# Side-chain preferences of a minibinder against a putative RNA-binding Zn ribbon-like protein

The target, a putative RNA-binding Zn ribbon-like protein from Actinomycetes, has the sequence: MARFSHIAGDVALDLINTVEWRLSDEDREEDLNDFGDVMAWCLESALIHNEEAKALQVPPGEAATEHAKVLALREALYGALFTDDADAGQVITDELHQALTAATYTPAADGWRWHDRTLTPATPRHRIARSIMALLARSDLDRLHQCEDAHCGWVFLDTSRAHNRRWCVTKDCGDRNRSRAYYARQKTGK

The starting design, a 65-residue minibinder, has the sequence: SRFLRLLKSLSPEGRKAFVAMMVLARNLEQLEEVKNILKEQSGGDSQVERIRQFFKEDFERRERQ

In silico complex, binder last:
């Protein structure tokens, strides 16, 4: 029933997975084609609640700007974690500074938390930036893995006991690669 | 990546320090201020200096543009 995949084990990683077949120039697809899609993804990811989405009034020009900025932040996270993009860290840092400047650190039942001062067209992007902050501080970040399919490009936290999960689960990458290995052995008489 | 390799080399407390430095420092002056605060809390932990050097290199690279 969910429109988007939520298999990564962390919402910031699920954002990276809104690009399908990332490593294939021919098959790469964008799942977030406008700000409406960004909002839909934020709703499914519980970063924005229904009442907040109803209250937000976003002019078309601002919607286009925020859409582009969210995609840029997504690609900076991917670049920082999985490529040698030297500028990606600064993009993430600048987005964190903006998000935290727009928020207050307030008491809550179990400590302190960030609270947006107001809802603005940038609120989805700010909540994404704070989710990235949380990802980077995880104690289990060493479990971070990219699907080993040559074209998939999806990412996840490998929570398996043996630390040996090689494939994403939703796109059947494991089954396809096991099938390729089986037929390759049959072709060589193995 | 250089970014991920540093993060994975840090203890869980080191990753929190990395995030603190990322969040609190917007320029080289603030980077040194945050480094000094974190070193006082950790008693001169060598991870804090590695983290500072990582961000210093980024700031200096951008200034050369």
């Amino acid at each position: 029933m969910a429109r988007f995949s939520h298999i990564a084990g962390d919402v910031a990683l699920d954002l990276i997975n809104t690009v399908e077949w990332r490593l294939s120039d021919e098959d790469r697809e964008e799942d977030l084609n406008d700000f409406g899609d960004v909002m839909a993804w934020c709703l499914e990811s519980a970063l924005i609640h229904n009442e907040e989405a109803k209250a937000l009034q976003v002019p078309p020009g601002e919607a286009a700007t925020e859409h582009a900025k969210v995609l840029a932040l997504r690609e900076a996270l991917y670049g920082a974690l999985f490529t040698d993009d030297a500028d990606a860290g600064q993009v993430i840092t600048d987005e964190l500074h903006q998000a935290l400047t727009a928020a207050t650190y307030t008491p809550a039942a179990d400590g302190w938390r960030w609270h947006d001062r107001t809802l603005t067209p940038a609120t989805p992007r700010h909540r994404i930036a704070r989710s990235i902050m949380a990802l980077l501080a995880r104690s289990d970040l060493d479990r971070l893995h990219q699907c080993e399919d040559a074209h998939c490009g999806w990412v996840f936290l490998d929570t398996s006991r043996a630390h040996n999960r090689r494939w994403c689960v939703t796109k059947d990458c494991g089954d396809r690669n096991r099938s390729r290995a089986y037929y390759a052995r049959q072709k060589t008489g193995k | 990546s250089r970014f991920l390799r540093l993060l994975k080399s840090l203890s869980p407390e080191g990753r929190k320090a990395f995030v603190a430095m990322m969040v609190l420092a917007r320029n080289l002056e603030q980077l040194e201020e945050v480094k000094n605060i974190l070193k006082e809390q950790s008693g001169g932990d060598s991870q804090v200096e590695r983290i500072r050097q990582f961000f210093k290199e980024d700031f200096e690279r951008r200034e050369r543009q």

The site is largely helical. On the target, A80, L81 and L141 face the binder's first helix, while T93, H97, L100, M133, L136, A137 and the loop at R138 and S139 face its second. Target A86 and Q90 meet the fourth helix. All structures and binding outcomes here come from computational prediction, not measurement. Each variant is built on, and compared with, the best design so far, called the working design.

## 1. Positions 1, 25 and 61

Once S to D at position 1, A to T at position 25 and R to I at position 61 are made, the predicted interaction is severely undermined. The variant cannot be placed on the target with confidence. Binder S1 had hydrogen-bonded to the backbone of target A80 and L81, binder R61 had rested on target A86, and binder A25 only grazed target H97. Aspartate may suit those backbone groups poorly, but the swaps cannot be separated.

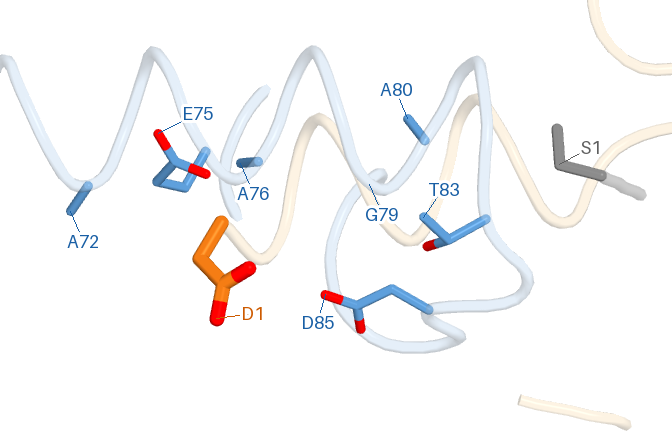
S to D at position 1, overlaid on the earlier pose near target A80 and T83, with the old side chain gray, the new one orange and target residues blue. Here and below, any dashes link polar atoms that lie close in one sampled model; the description keeps to bonds found in a majority of the models.

## 2. Positions 5 and 16

With R to A at position 5 and K to E at position 16, the variant is predicted to fall below the working design. Neither position touches the target steadily before or after, so the contacts leave this loss unexplained.

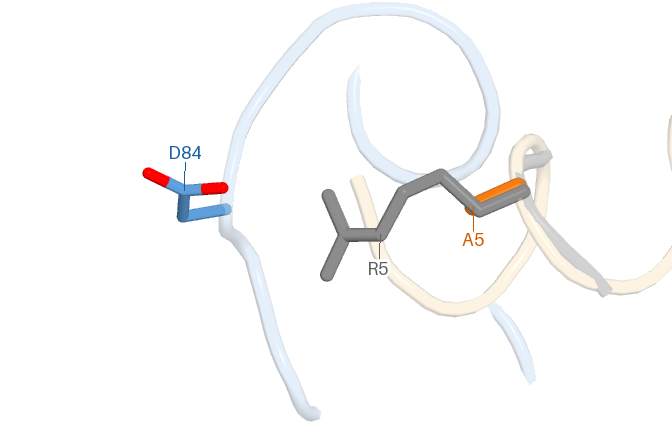
R to A at position 5, with target D84.

## 3. Positions 3, 15 and 26

Judged against the working design, the variant with F to R at position 3, R to L at position 15 and R to E at position 26 has a far looser predicted hold. No reliable pose emerges. Binder F3 had lain against target A80, L81, G89 and L136, a nonpolar patch ill suited to a charge. Binder R15 had hydrogen-bonded to the backbone of target R138 and S139, which a leucine side chain cannot do, and binder R26 had leaned on target H97. Any of these changes could contribute.

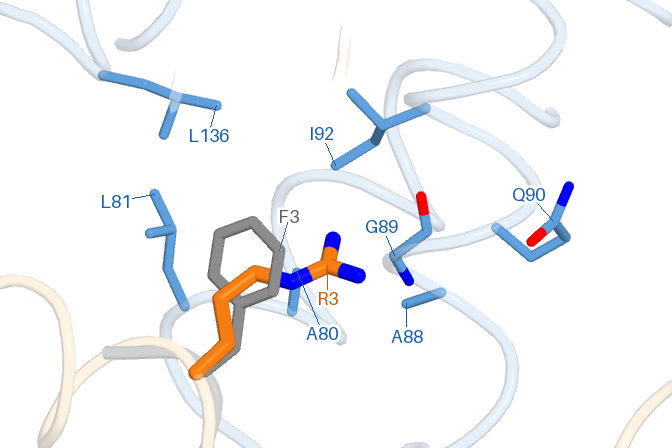
F to R at position 3, overlaid on the earlier pose beside target A80, L81, G89 and L136.

## 4. Positions 5 and 15

Given R to K at position 5 and R to I at position 15, predicted binding drops sharply. The binder's placement becomes uncertain. The first swap is conservative and away from the interface, so suspicion falls on the second. Isoleucine might replace some of arginine's packing against target A137 and L141, but it offers no hydrogen bonds to the adjoining loop.

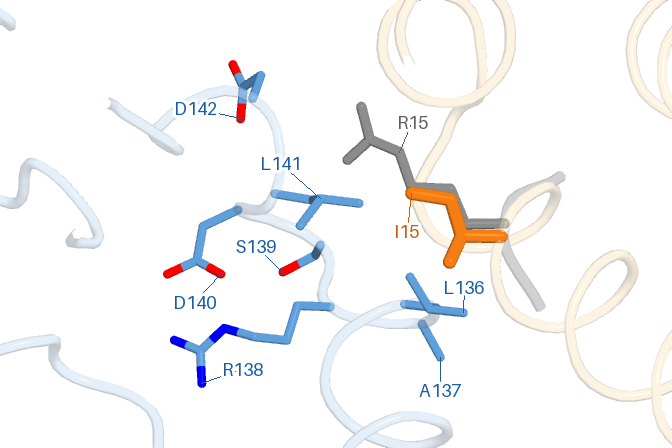
R to I at position 15, overlaid on the earlier pose at target residues L136 to D142.

## 5. Positions 4, 22 and 61

Making L to T at position 4, M to L at position 22 and R to V at position 61 greatly weakens the modelled interaction. The model finds no dependable arrangement. Binder L4 had covered target L81 and L144, and binder M22 had reached target I92, T93, L96 and L136. All three replacements are shorter and branched, and may fail to span the distances that the original residues did.

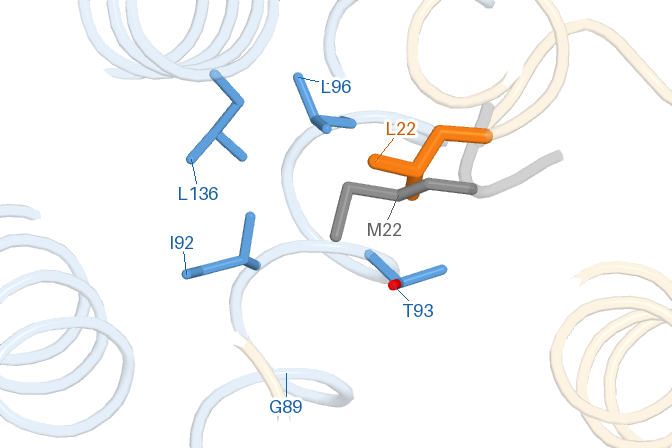
M to L at position 22, with target I92, T93, L96 and L136.

## 6. Positions 1, 15 and 26

The combination of S to G at position 1, R to Y at position 15 and R to E at position 26 is predicted to stand far below the working design. Again no pose is trustworthy. Glycine removes the serine hydroxyl near target A80 and L81, and glutamate reverses the charge beside target H97. Tyrosine can donate a hydrogen bond, but its rigid ring probably cannot imitate arginine's approach to the target loop.

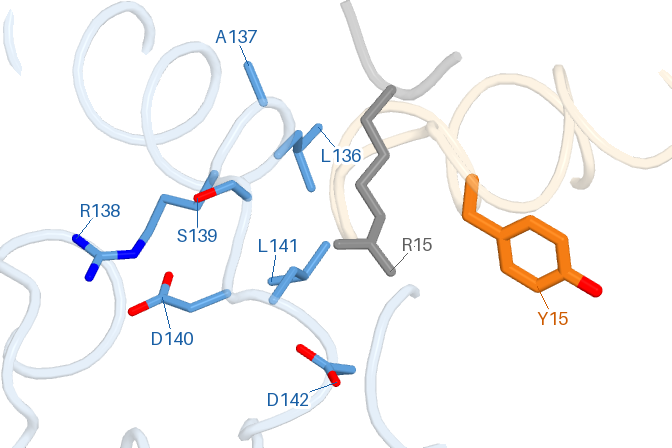
R to Y at position 15, overlaid on the earlier pose near target A137, R138, S139 and L141.

## 7. Positions 3, 25 and 61

With F to M at position 3, A to F at position 25 and R to E at position 61, the computed hold on the target is much looser. The complex has no well-defined pose. Methionine keeps position 3 nonpolar, whereas phenylalanine adds bulk near target H97 and glutamate brings negative charge toward target A86 and its acidic neighbour D87. This variant alone cannot apportion the loss.

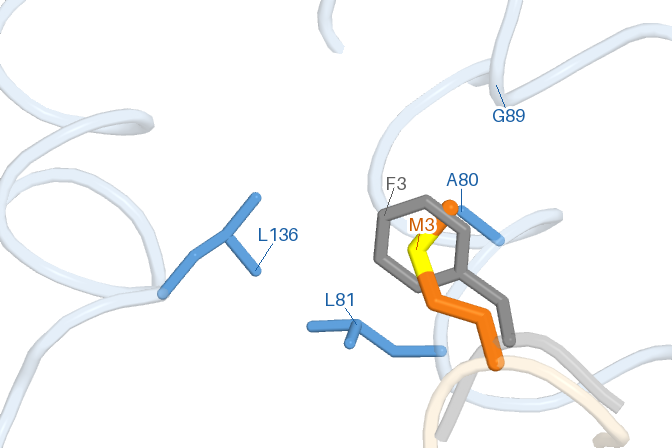
F to M at position 3, with target A80, L81, G89 and L136.

## 8. Positions 3, 41 and 58

Given F to M at position 3, Q to E at position 41 and D to E at position 58, predicted binding rises, and this variant becomes the working design. Binder M3 keeps only target A80 of phenylalanine's partners, while binder S1 gains packing against target L81. Position 41 stays clear of the target, and position 58 still only brushes target A86.

These contacts do not clearly account for the gain. The aromatic ring is evidently dispensable, however, which points to position 25 or 61 as the problem in variant 7.

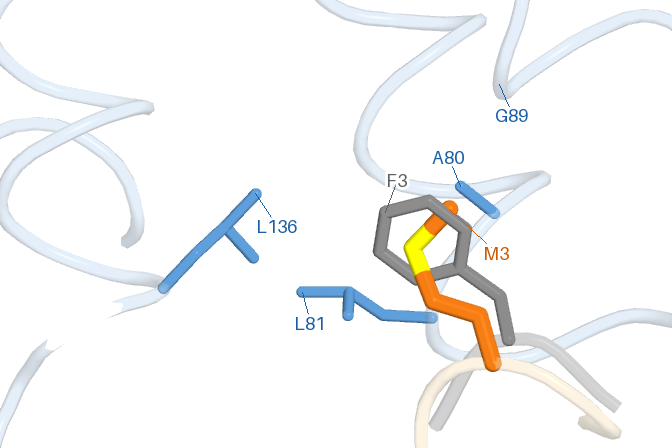
F to M at position 3, beside target A80, L81, G89 and L136.

## 9. Positions 22, 33 and 50

Once M to Q at position 22, E to Q at position 33 and R to A at position 50 are introduced, the predicted interaction is badly undermined. Only position 22 touches the target. Glutamine gains a hydrogen bond to target T93 and packing on L96, but gives up methionine's contacts with I92 and L136. A polar amide seems a poor trade on this hydrophobic surface, although the remote swaps may also matter.

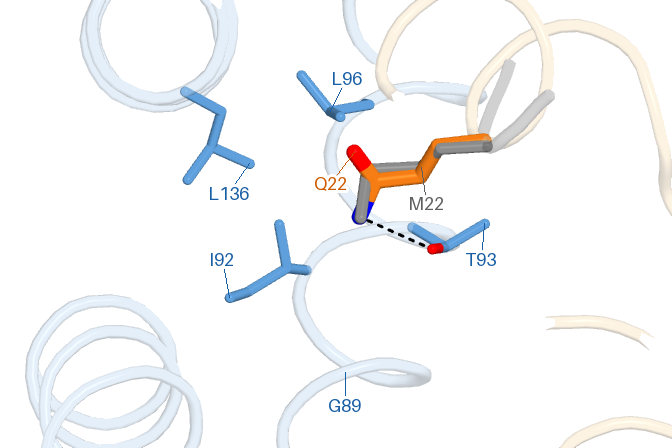
M to Q at position 22, with target I92, T93, L96 and L136.

## 10. Positions 12, 22 and 62

Prediction places the variant with P to S at position 12, M to W at position 22 and R to Q at position 62 far below the working design. Serine retains proline's contact with target S139. Tryptophan keeps methionine's packing, adds target L96 and hydrogen-bonds to target T93, though the backbone hydrogen bond to target H97 disappears. Binder Q62 still touches target Q90 without hydrogen-bonding to it. Richer packing is therefore no guarantee, and the bulky indole may fit less comfortably than a flexible methionine.

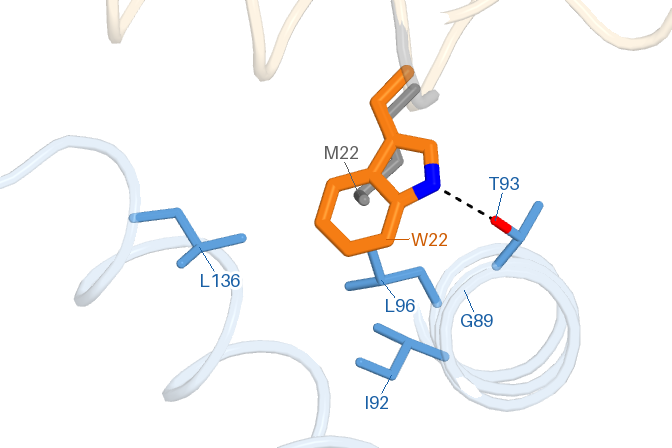
M to W at position 22, with target I92, T93, L96 and L136.

## 11. Positions 15 and 62

The variant carrying R to K at position 15 and R to Q at position 62 has a looser predicted hold than the working design. Here binder Q62 preserves both the packing and the hydrogen bond with target Q90. Lysine still lies against target A137 and L141 but loses the hydrogen bonds to the backbone of R138 and S139. Positive charge alone thus appears insufficient: arginine's broad guanidinium group can donate to several carbonyls at once.

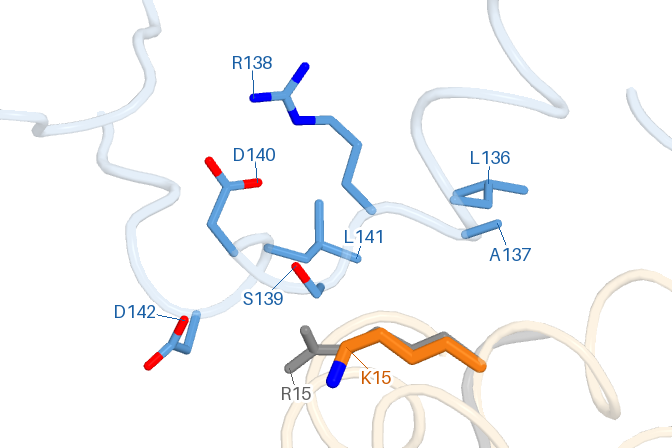
R to K at position 15, with target A137, R138, S139 and L141.

## 12. Positions 26, 61 and 62

Given R to L at position 26, R to I at position 61 and R to N at position 62, modelled binding falls steeply. No convincing pose remains. In the working design, binder R26 hydrogen-bonds to target H97 and binder R62 to target Q90, while binder R61 hydrogen-bonds to the backbone of target A86 and forms a salt bridge with D87. Leucine and isoleucine cannot supply such polar links, and asparagine may be too short.

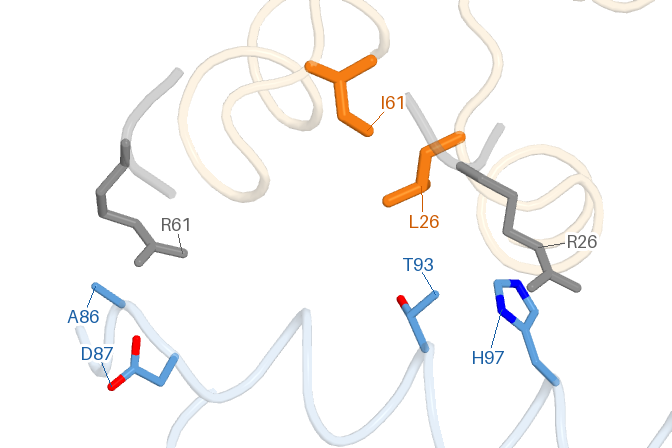
R to L at position 26 and R to I at position 61, with target A86, D87, T93 and H97.

## 13. Positions 4, 61 and 65

After L to A at position 4, R to E at position 61 and Q to A at position 65, the computed interaction is much weaker. Binder A4 keeps target L81 and gains a backbone hydrogen bond with A80, but no longer reaches L144. The binder's N-terminus rearranges, with S1 leaving target L81 for T83 and D84, and M3 leaving target A80 for G89.

Binder E61 loses all steady contact, plausibly repelled by target D87, and position 65 loses its faint touch on that residue. Both ends of the interface are disturbed, so neither can take the whole blame.

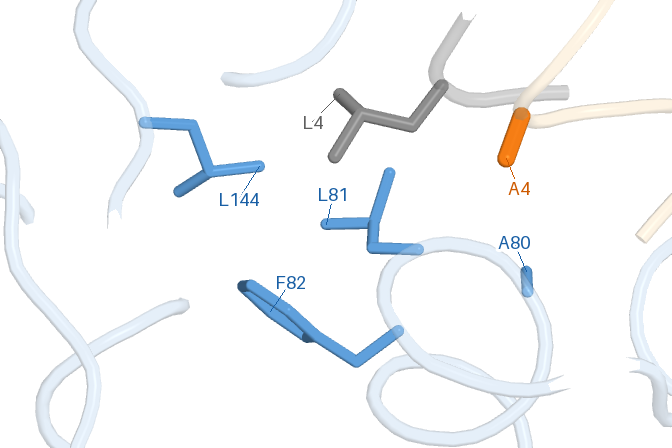
L to A at position 4, with target A80, L81, F82 and L144.

## 14. Positions 17, 30 and 47

With A to Y at position 17, Q to E at position 30 and Q to D at position 47, the variant is predicted to surpass the working design, and it takes over that role. None of these positions holds a target contact before or after, and binder M22 even loses its backbone hydrogen bond to target H97. The interface does not explain the gain, which may arise within the binder's own fold.

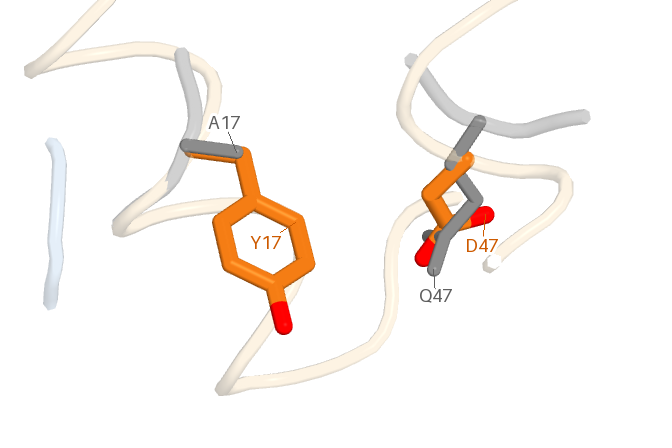
A to Y at position 17 and Q to D at position 47, with no target residue close enough to draw.

## 15. Positions 4, 15 and 65

Judged against the working design, L to Y at position 4, R to Q at position 15 and Q to K at position 65 give a far looser predicted hold. The pose is left unresolved. Binder L4 had nestled against target L81, F82 and L144, where tyrosine may be too large. Glutamine at position 15 is shorter than arginine and uncharged, so it probably engages the target loop less well. Binder Q65 had only skimmed target A86 and D87.

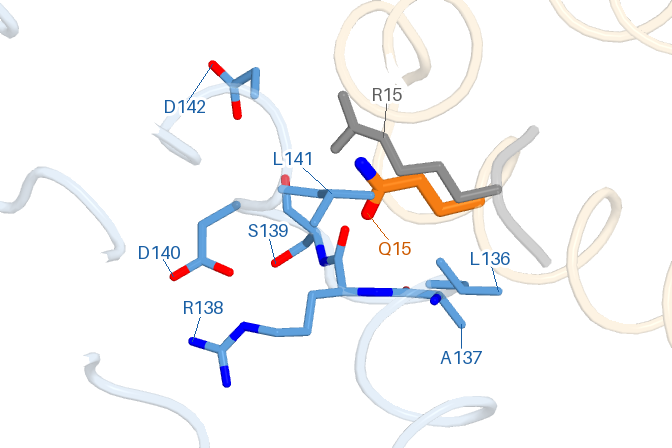
R to Q at position 15, overlaid on the earlier pose near target A137, R138, S139 and L141.

## 16. Positions 51 and 52

Given I to V at position 51 and R to Y at position 52, predicted binding rises, and both swaps are kept. Neither position contacts the target steadily, but binder R61, further along the same helix, regains its salt bridge with target D87. The pair may adjust how the fourth helix sits, though their separate effects are unknown.

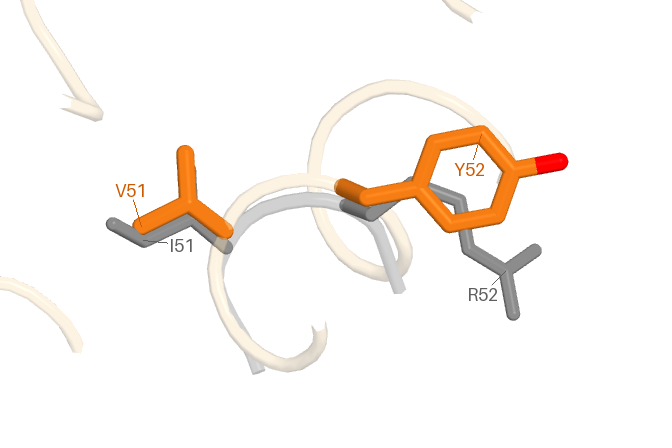
I to V at position 51 and R to Y at position 52, with no target residue close enough to draw.

## What the predictions favor

Variant 16 is the best design overall. It carries the swaps of variants 8, 14 and 16, has a confidently modelled interface and is predicted to bind far better than the starting design.

Its sequence is: SRMLRLLKSLSPEGRKYFVAMMVLARNLEELEEVKNILKEESGGDSDVERVYQFFKEEFERRERQ

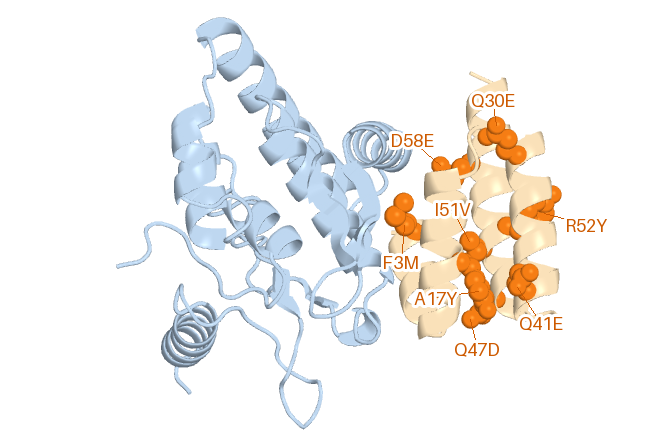
The final complex, with the target pale blue, the binder pale orange and side chains that differ from the start as orange spheres.

The predictions favor arginine at binder position 15, against the backbone of target R138 and S139, and at position 61, beside target A86 and D87. They also favor leucine at position 4, on target L81, F82 and L144, and methionine at position 22, on target T93 and L136. Every variant altering one of these fares worse, although always with other swaps present. With the same caveat, they support keeping binder S1 by target A80 and L81, R26 by target H97 and R62 by target Q90.

Binder L7, K8, V19 and V23 complete the interface but are untested. Position 3 accepts methionine for phenylalanine, and the other retained swaps lie outside the interface or at its margin. The changes to avoid are loss of the guanidinium at position 15, acidic or short hydrophobic residues at position 61, and polar, bulkier or shorter replacements at positions 4 and 22.